# Pairing a minibinder with the strand edge of a bacterial cupin

How does a small protein hold on to the edge of a β-sheet? Backbone hydrogen bonds can align one strand with another, but almost any residue can make them, so the side chains must also suit the greasy and charged groups nearby. The target here, a bacterial cupin type-2 domain-containing protein, poses this problem to a minibinder of 69 residues. Every structure and outcome below comes from computation, with nothing measured at the bench.

The target sequence: MDKDPTHSSTAAHAVFDVAAAVATLPEACSTMVADHRFVDQPAASARVFRVYSPTPPHSHASCDEYLYVLSGRCMMKFADEPAVEVGPGKLVMFQRGVVHSVPEILEEPMVFLSVDTPRREPRDIRFVSDGTGTPDTFMRQSQQAQQQ

The starting binder: MTLQELFNKAIELSEELAKKYIVFVNINNDEGKVYVVLVDKKKMTEDEPEVLELTPDDDAEEIVKEVLK

Structure prediction before any mutation:
Amino acid sequence: MDKDPTHSSTAAHAVFDVAAAVATLPEACSTMVADHRFVDQPAASARVFRVYSPTPPHSHASCDEYLYVLSGRCMMKFADEPAVEVGPGKLVMFQRGVVHSVPEILEEPMVFLSVDTPRREPRDIRFVSDGTGTPDTFMRQSQQAQQQ
Amino acid sequence: MTLQELFNKAIELSEELAKKYIVFVNINNDEGKVYVVLVDKKKMTEDEPEVLELTPDDDAEEIVKEVLK
């Protein structure tokens, strides 16, 4: 990988090996998400990431997100709409402010290629109540569903 | 250590962090940093996330130990 000091501020183009980047993500871990970020520029950020446990409802305030499913299958939920199943080859998009979640991982490894426009600030995540309980309640229900 | 080794170390340290926080770990080879994003499970809907920016020169174990105090 070409990671010299001029890469992020002066590079106008690059080619990334997505499969190699996915290979750097652990097979198991206690984090909810682990990701490998390729691009981190004002106009956009791009990464691959693996989801290790269901994600509670949350939103991003300052970027839109495009997710392409590389492997796995999961249920995704957006706003008040019924959950939908997504698997390899599906492209998912949601604009800033849209509450979304992954209530259930159906097939592992659950891996996405992701682009955010404009770039994702590392701190830009806000979890919300699911309307029926606390975040702890969501985490327990999701873990029970995942184990079955 | 290498940046990849630091990332792997952060993943290992997340086992203790995950007892209290929702944890996201990312490696940014372009910047030469590993980011650890922490959301306190008891305050998920109230607090902004805490972000640890780590480089291979940082003592990641000590930084996480301070967070867990």

The binder's first strand pairs with the target's backbone from M32 to R37. Its first helix lies along target residues T24 to S30, while its second strand and the following loop meet the target's surface from P122 to P135. Each candidate is made from the parent sequence, meaning the best design so far, and is judged against it.

## Around the target's F127

What happens when I22T, in the binder's first strand, comes together with K41R, in the loop after its second? Computed binding goes down, and neither change is kept. I22 touches the target's M32 and F127, whereas the smaller, more polar threonine reaches only M32. R41 gains a salt bridge to target D136, but binder M44 leaves target P56, and binder P49 loses its backbone hydrogen bond to target R123. Lost packing may outweigh the new charge pair, though the two changes cannot be judged separately.

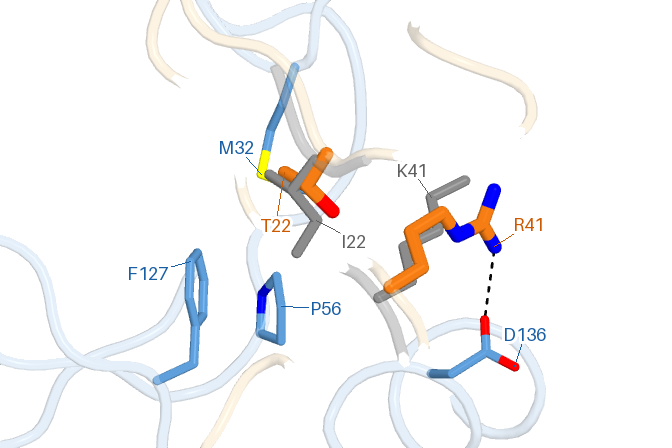
I22T and K41R, with old side chains in gray, new ones in orange, and target residues M32, P56, F127 and D136 in blue. Only one of the repeated predictions is pictured each time, with dashes for its possible hydrogen bonds; only those that persist from model to model count as bonds in the text.

What does T45Y do, farther along that loop? It is predicted to boost binding, and it enters the parent sequence. Threonine rests against the target's V128 and S129, and tyrosine keeps both while extending to F127. A ring that covers more of this hydrophobic patch is a plausible source of the gain, even though binder P49 loses touch with target I125.

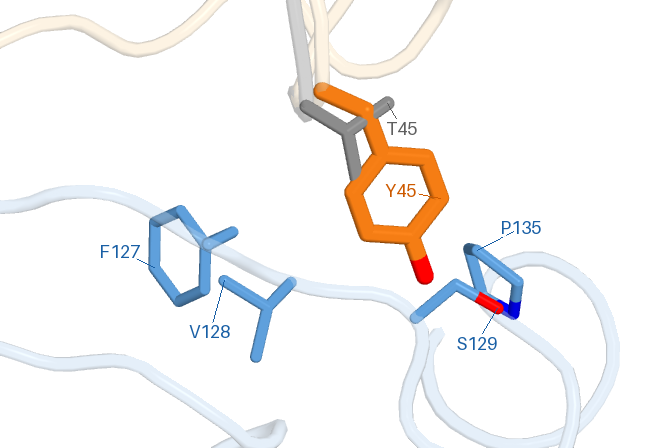
T45Y beside target residues F127, V128, S129 and P135.

## The first helix

How does the helix take K19W? Computed binding falls sharply, so lysine stays. Neither side chain has a steady contact with the target. Elsewhere, binder A18 and V37 lose target S30 and P122, respectively, while binder F7 and P49 pick up target L25 and I125. The bulky ring might disturb how the helix sits, but the contacts do not explain so large a drop.

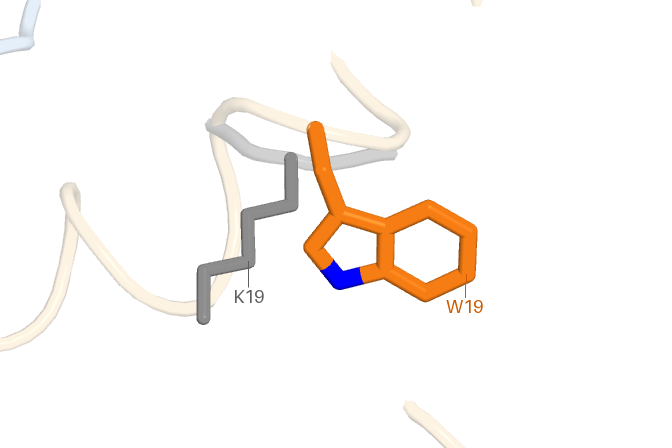
K19W, with no target residue near enough to be drawn.

## The paired strand and its turn

Does a negative charge, N26E, suit the first strand? The change is computed to be favorable and is carried forward. Asparagine lies against the target's D35 alone. The longer glutamate also reaches target R37 and forms a salt bridge with it, an attraction that appears to outweigh the cost of bringing an acid close to D35.

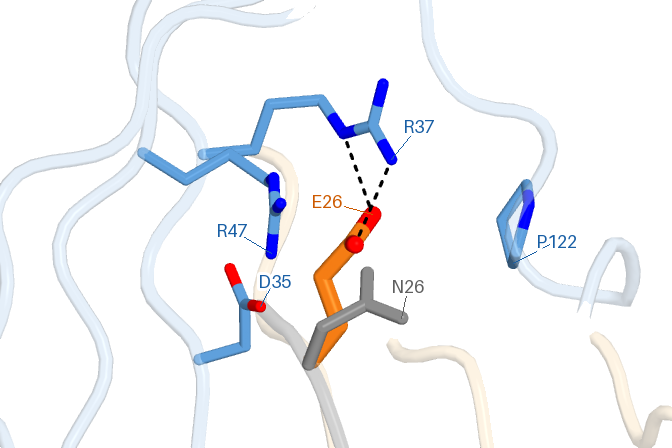
N26E with target residues D35, R37, R47 and P122.

What about N28V, two places along? Predicted binding is about the same, and the parent sequence keeps asparagine. A hydrogen bond to target D40 gives way to packing against target R37 and D40, and binder E31 gains a salt bridge to target R119. The exchanges may roughly cancel.

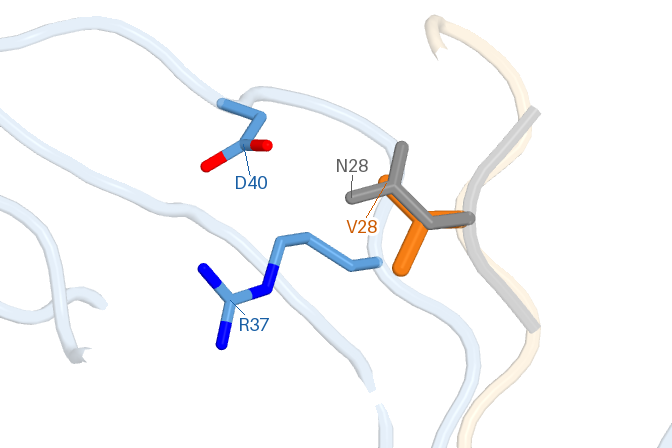
N28V next to target residues R37 and D40.

And if the turn after this strand receives two prolines, N29P and D30P? Computed binding goes up, and both join the parent sequence. At binder position 29, a hydrogen bond to target H36 becomes a packing contact. Binder D30 touches and hydrogen-bonds to target S8, whereas P30 settles against target S9, F38 and D40. Proline restricts the backbone and offers a nonpolar ring, so stiffening and packing could both contribute, but neither change earns the credit alone.

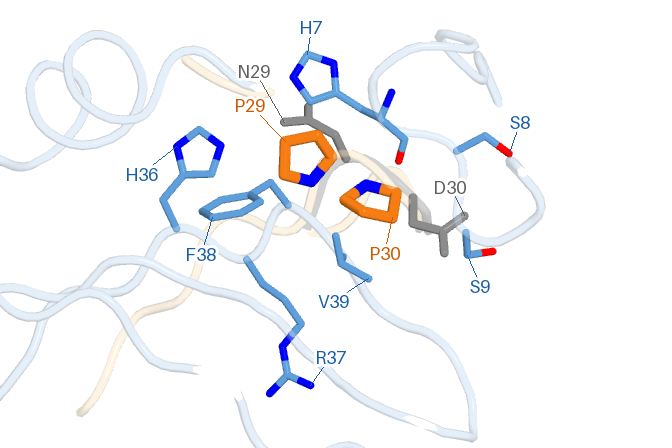
N29P and D30P among target residues H7 to S9 and H36 to V39.

With the prolines in place, what comes of going back to asparagine through E26N? The reversal is predicted to diminish binding, so glutamate remains. Asparagine still touches target D35 and relieves the clash of like charges, but it gives up both the packing and the salt bridge with target R37. This supports the reading that the bridge is worth more than the repulsion costs.

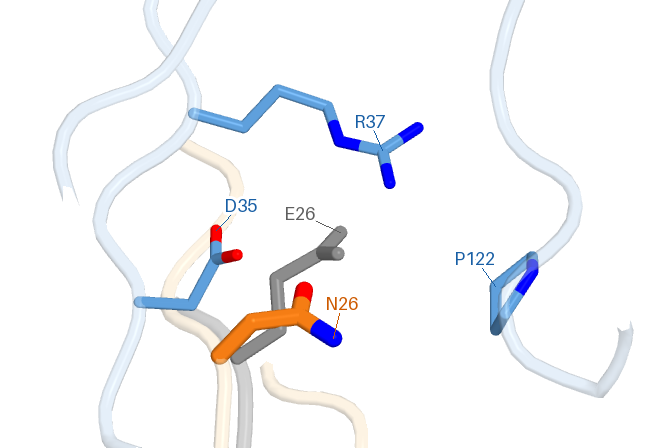
E26N with target residues D35, R37 and P122.

How does the strand respond to V25I together with I27S? Computed binding holds about level, and neither is adopted. Isoleucine at 25 touches target T31 as valine does, while serine at 27 loses the packing against target H36. The backbone hydrogen bonds to target V33, D35 and R37 all survive, which may be why the pair is tolerated.

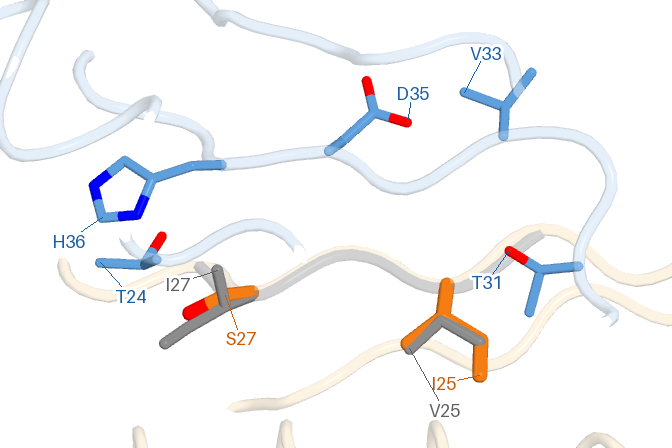
V25I and I27S with target residues T24, T31, V33, D35 and H36.

What if E26Q in the strand is combined with M44F in the loop after the second strand? The combination is computed to be unfavorable and is set aside. Glutamine hydrogen-bonds to target D35 and still touches target R37, but has no charge for a salt bridge. Phenylalanine meets the same target residues as methionine, P56, F127 and P135, although neighboring binder Y45 loses its contact with F127. The missing bridge fits the other results at position 26, yet the loop change may share the responsibility.

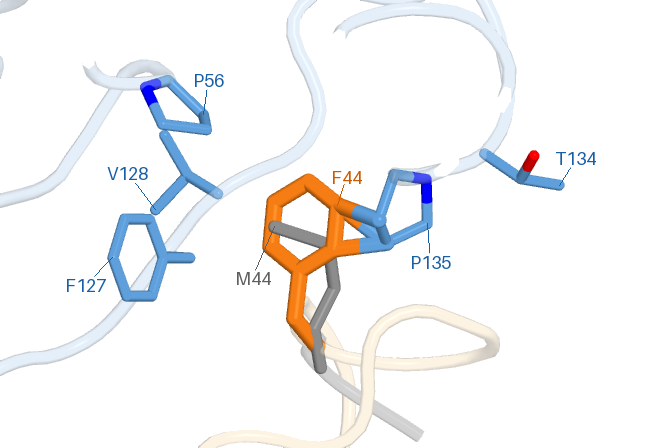
M44F among target residues P56, F127, V128, T134 and P135.

## The flanks of the paired strand

Does Q4D, near the start of the helix, make a difference? Hardly any to predicted binding, and glutamine is retained. Q4 touches target T24 and hydrogen-bonds to its backbone, while the shorter aspartate makes no lasting contact. Binder F7 also slips away from target L25, so this rim of the interface seems to contribute little.

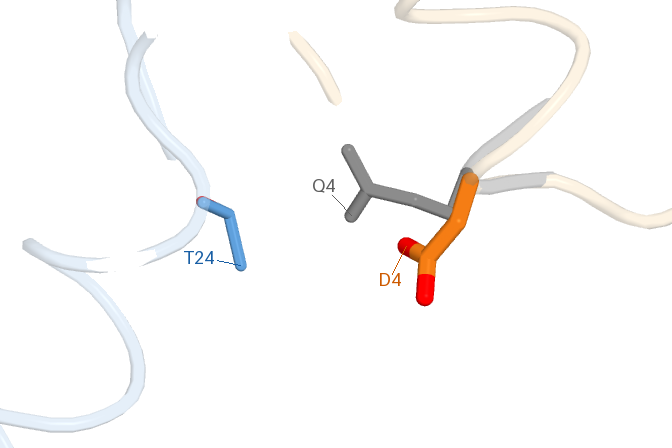
Q4D and target residue T24.

How does a candidate fare with I11M in the helix and Y45P in the loop? Its computed binding drops, and the parent sequence stands. Methionine keeps isoleucine's contacts with target P26 and C29 and adds target T31 and A34. Proline, however, only grazes target F127, V128 and P135, where tyrosine lies against F127, V128 and S129. Binder F7 and M44 also lose target P26 and P56, respectively. Given the result for T45Y, removing the aromatic ring is the likelier cause, though this candidate does not isolate it.

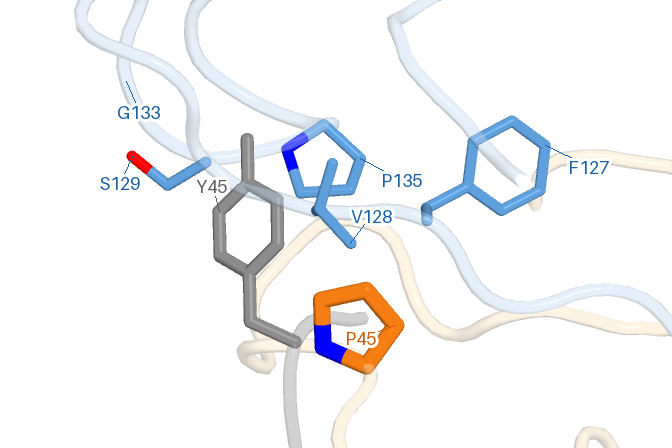
Y45P with target residues F127, V128, S129, G133 and P135.

What follows when Y35F removes a hydroxyl from the second strand? Modelled binding is essentially unchanged, and tyrosine stays. Either ring rests on the target's P122, which suggests that the hydroxyl adds little here.

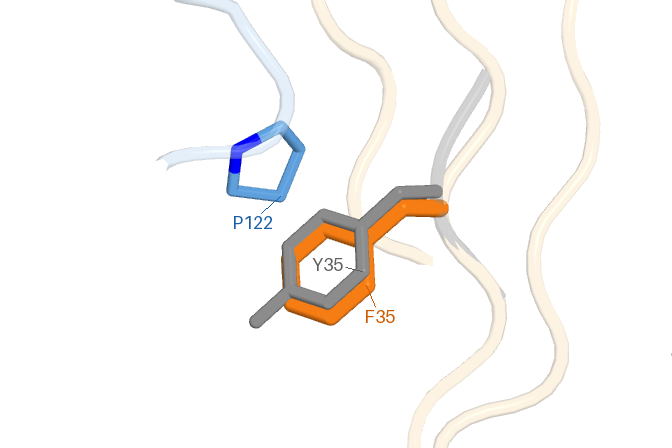
Y35F beside target residue P122.

And P49W, in the loop leading to the third strand? It is predicted to diminish binding and is not kept. Tryptophan still touches target R123 but loses the backbone hydrogen bond to it. Farther off, binder V23 and V25 lose their backbone pairing with target M32 and V33, and binder F24 comes away from M32. Proline may hold the loop in a shape that lets the whole binder sit closely, or tryptophan may simply be too large.

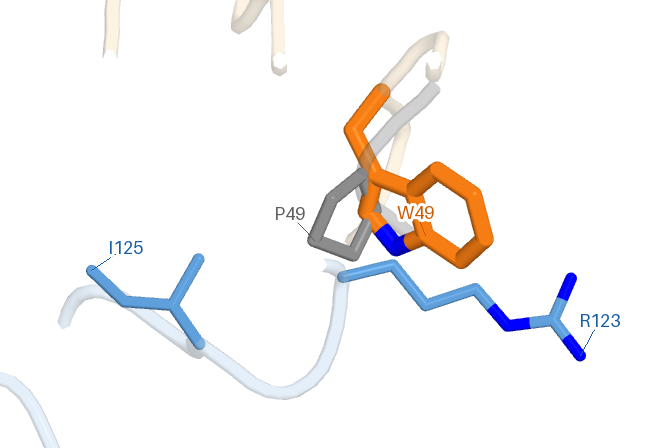
P49W with target residues R123 and I125.

## The turn beside the target's D40

What happens when P29E and E31K rearrange the charges of the turn? Computed binding scarcely moves, and neither change is carried forward. E29 keeps the packing against target H36, hydrogen-bonds to it, and adds backbone pairing with target R37. At binder position 31, lysine touches target D40 without glutamate's repulsion, but it loses a hydrogen bond to target S9 and sits near the positive target R119. Gains and losses seem to balance, and proline at 29 appears dispensable in this combination.

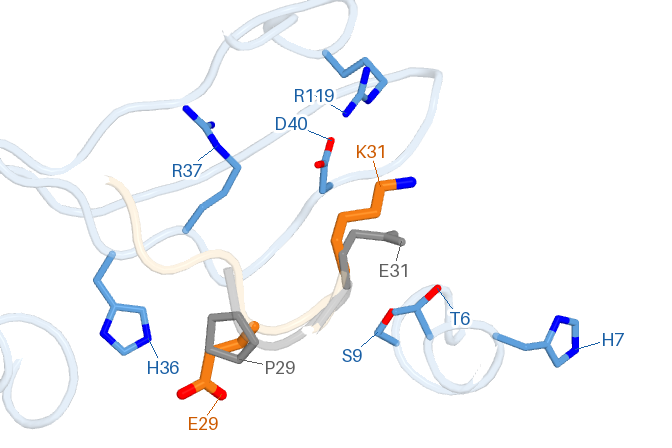
P29E and E31K with target residues including S9, H36, R37, D40 and R119.

What does E31H do by itself? Predicted binding stays much as it is, so the parent sequence keeps glutamate. Histidine trades the hydrogen bond to target S9 for packing and hydrogen bonds with target D40, including its backbone. Meanwhile binder N28 loses target R37, and binder E26 comes close to the like charge of D40. A better local match need not improve the interface as a whole.

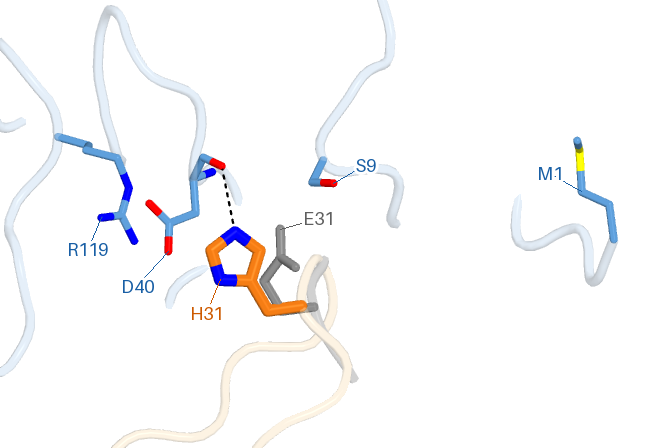
E31H with target residues M1, S9, D40 and R119.

## The middle of the strand and the neighboring helix

How does the first strand take a smaller side chain, F24V? Computed binding is about level, and the change is not adopted. Phenylalanine spans target M32, V33, I125 and F127, while valine reaches only V33, and binder V25 loses target T31 as well. The contacts do not explain why so much packing can go at no clear cost.

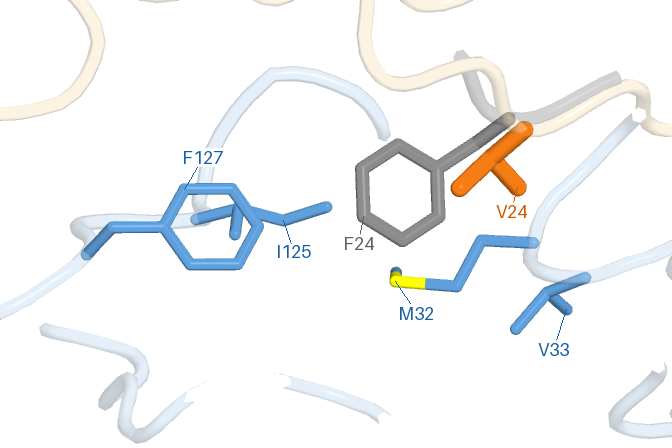
F24V among target residues M32, V33, I125 and F127.

What of reversing a charge with E26K? The change is computed to be unfavorable, and glutamate stays. Lysine still touches target D35, but it replaces the salt bridge to target R37 with a like charge beside it. Binder F24 also loses target M32. Although this position faces both an acid and a base, its variants together suggest that R37 is the charge to complement.

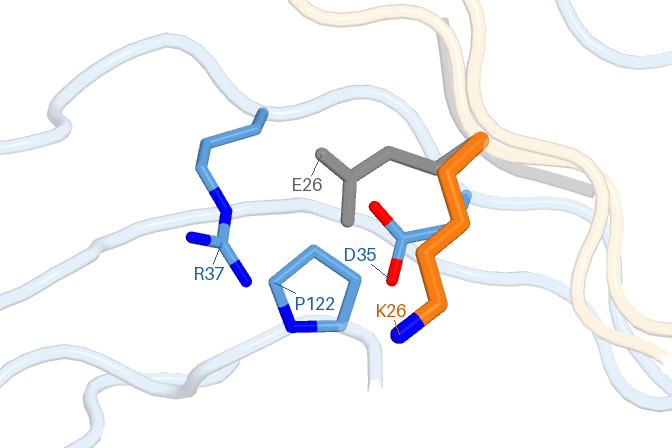
E26K with target residues D35, R37 and P122.

Does an added methyl group in the helix, S14T, matter? Binding is predicted to be about the same, and serine is kept. Serine only brushes target S30 and T31, whereas threonine sits firmly against T31. That extra contact is apparently too small to register.

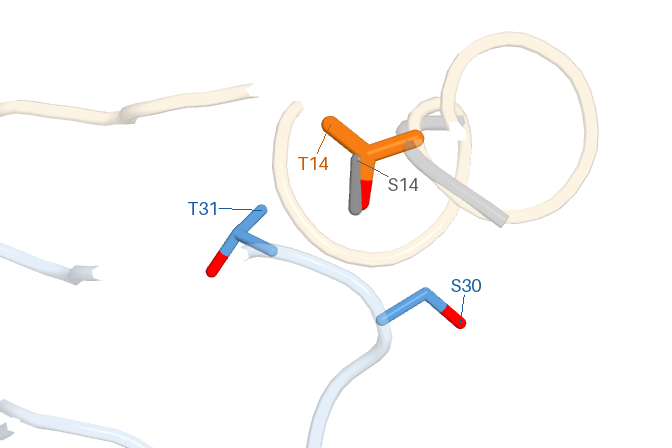
S14T beside target residues S30 and T31.

## The whole interface

The best design of the series carries N26E, N29P, D30P and T45Y. Its computed binding is far better than that of the starting binder, and its interface is predicted with confidence.

Its sequence: MTLQELFNKAIELSEELAKKYIVFVEINPPEGKVYVVLVDKKKMYEDEPEVLELTPDDDAEEIVKEVLK

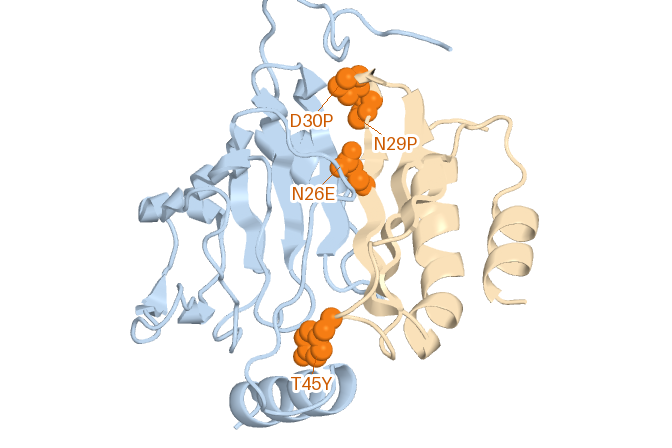
The final complex, with the target in pale blue, the binder in pale orange, and side chains that differ from the start as orange spheres.

So what does this target want from a binder? The predictions favor a strand whose backbone, at binder positions 23, 25 and 27, pairs with the target from M32 to R37. On that strand they favor glutamate at 26, long enough and suitably charged to bridge to target R37. In the turn they favor prolines at 29 and 30, supported as a pair, against target H36, S9, F38 and D40. Over the hydrophobic patch at target F127 they favor tyrosine at binder position 45, alongside the nonpolar I22 and M44.

The same predictions argue against asparagine or lysine at binder position 26 and against tryptophan in place of P49 or, above all, K19. I22T with K41R, E26Q with M44F, and I11M with Y45P are computed to be unfavorable as pairs. Binder positions 4, 14, 24, 28, 31 and 35 tolerate the single changes tried, and 25 and 27 tolerate a joint change that leaves their backbone pairing intact.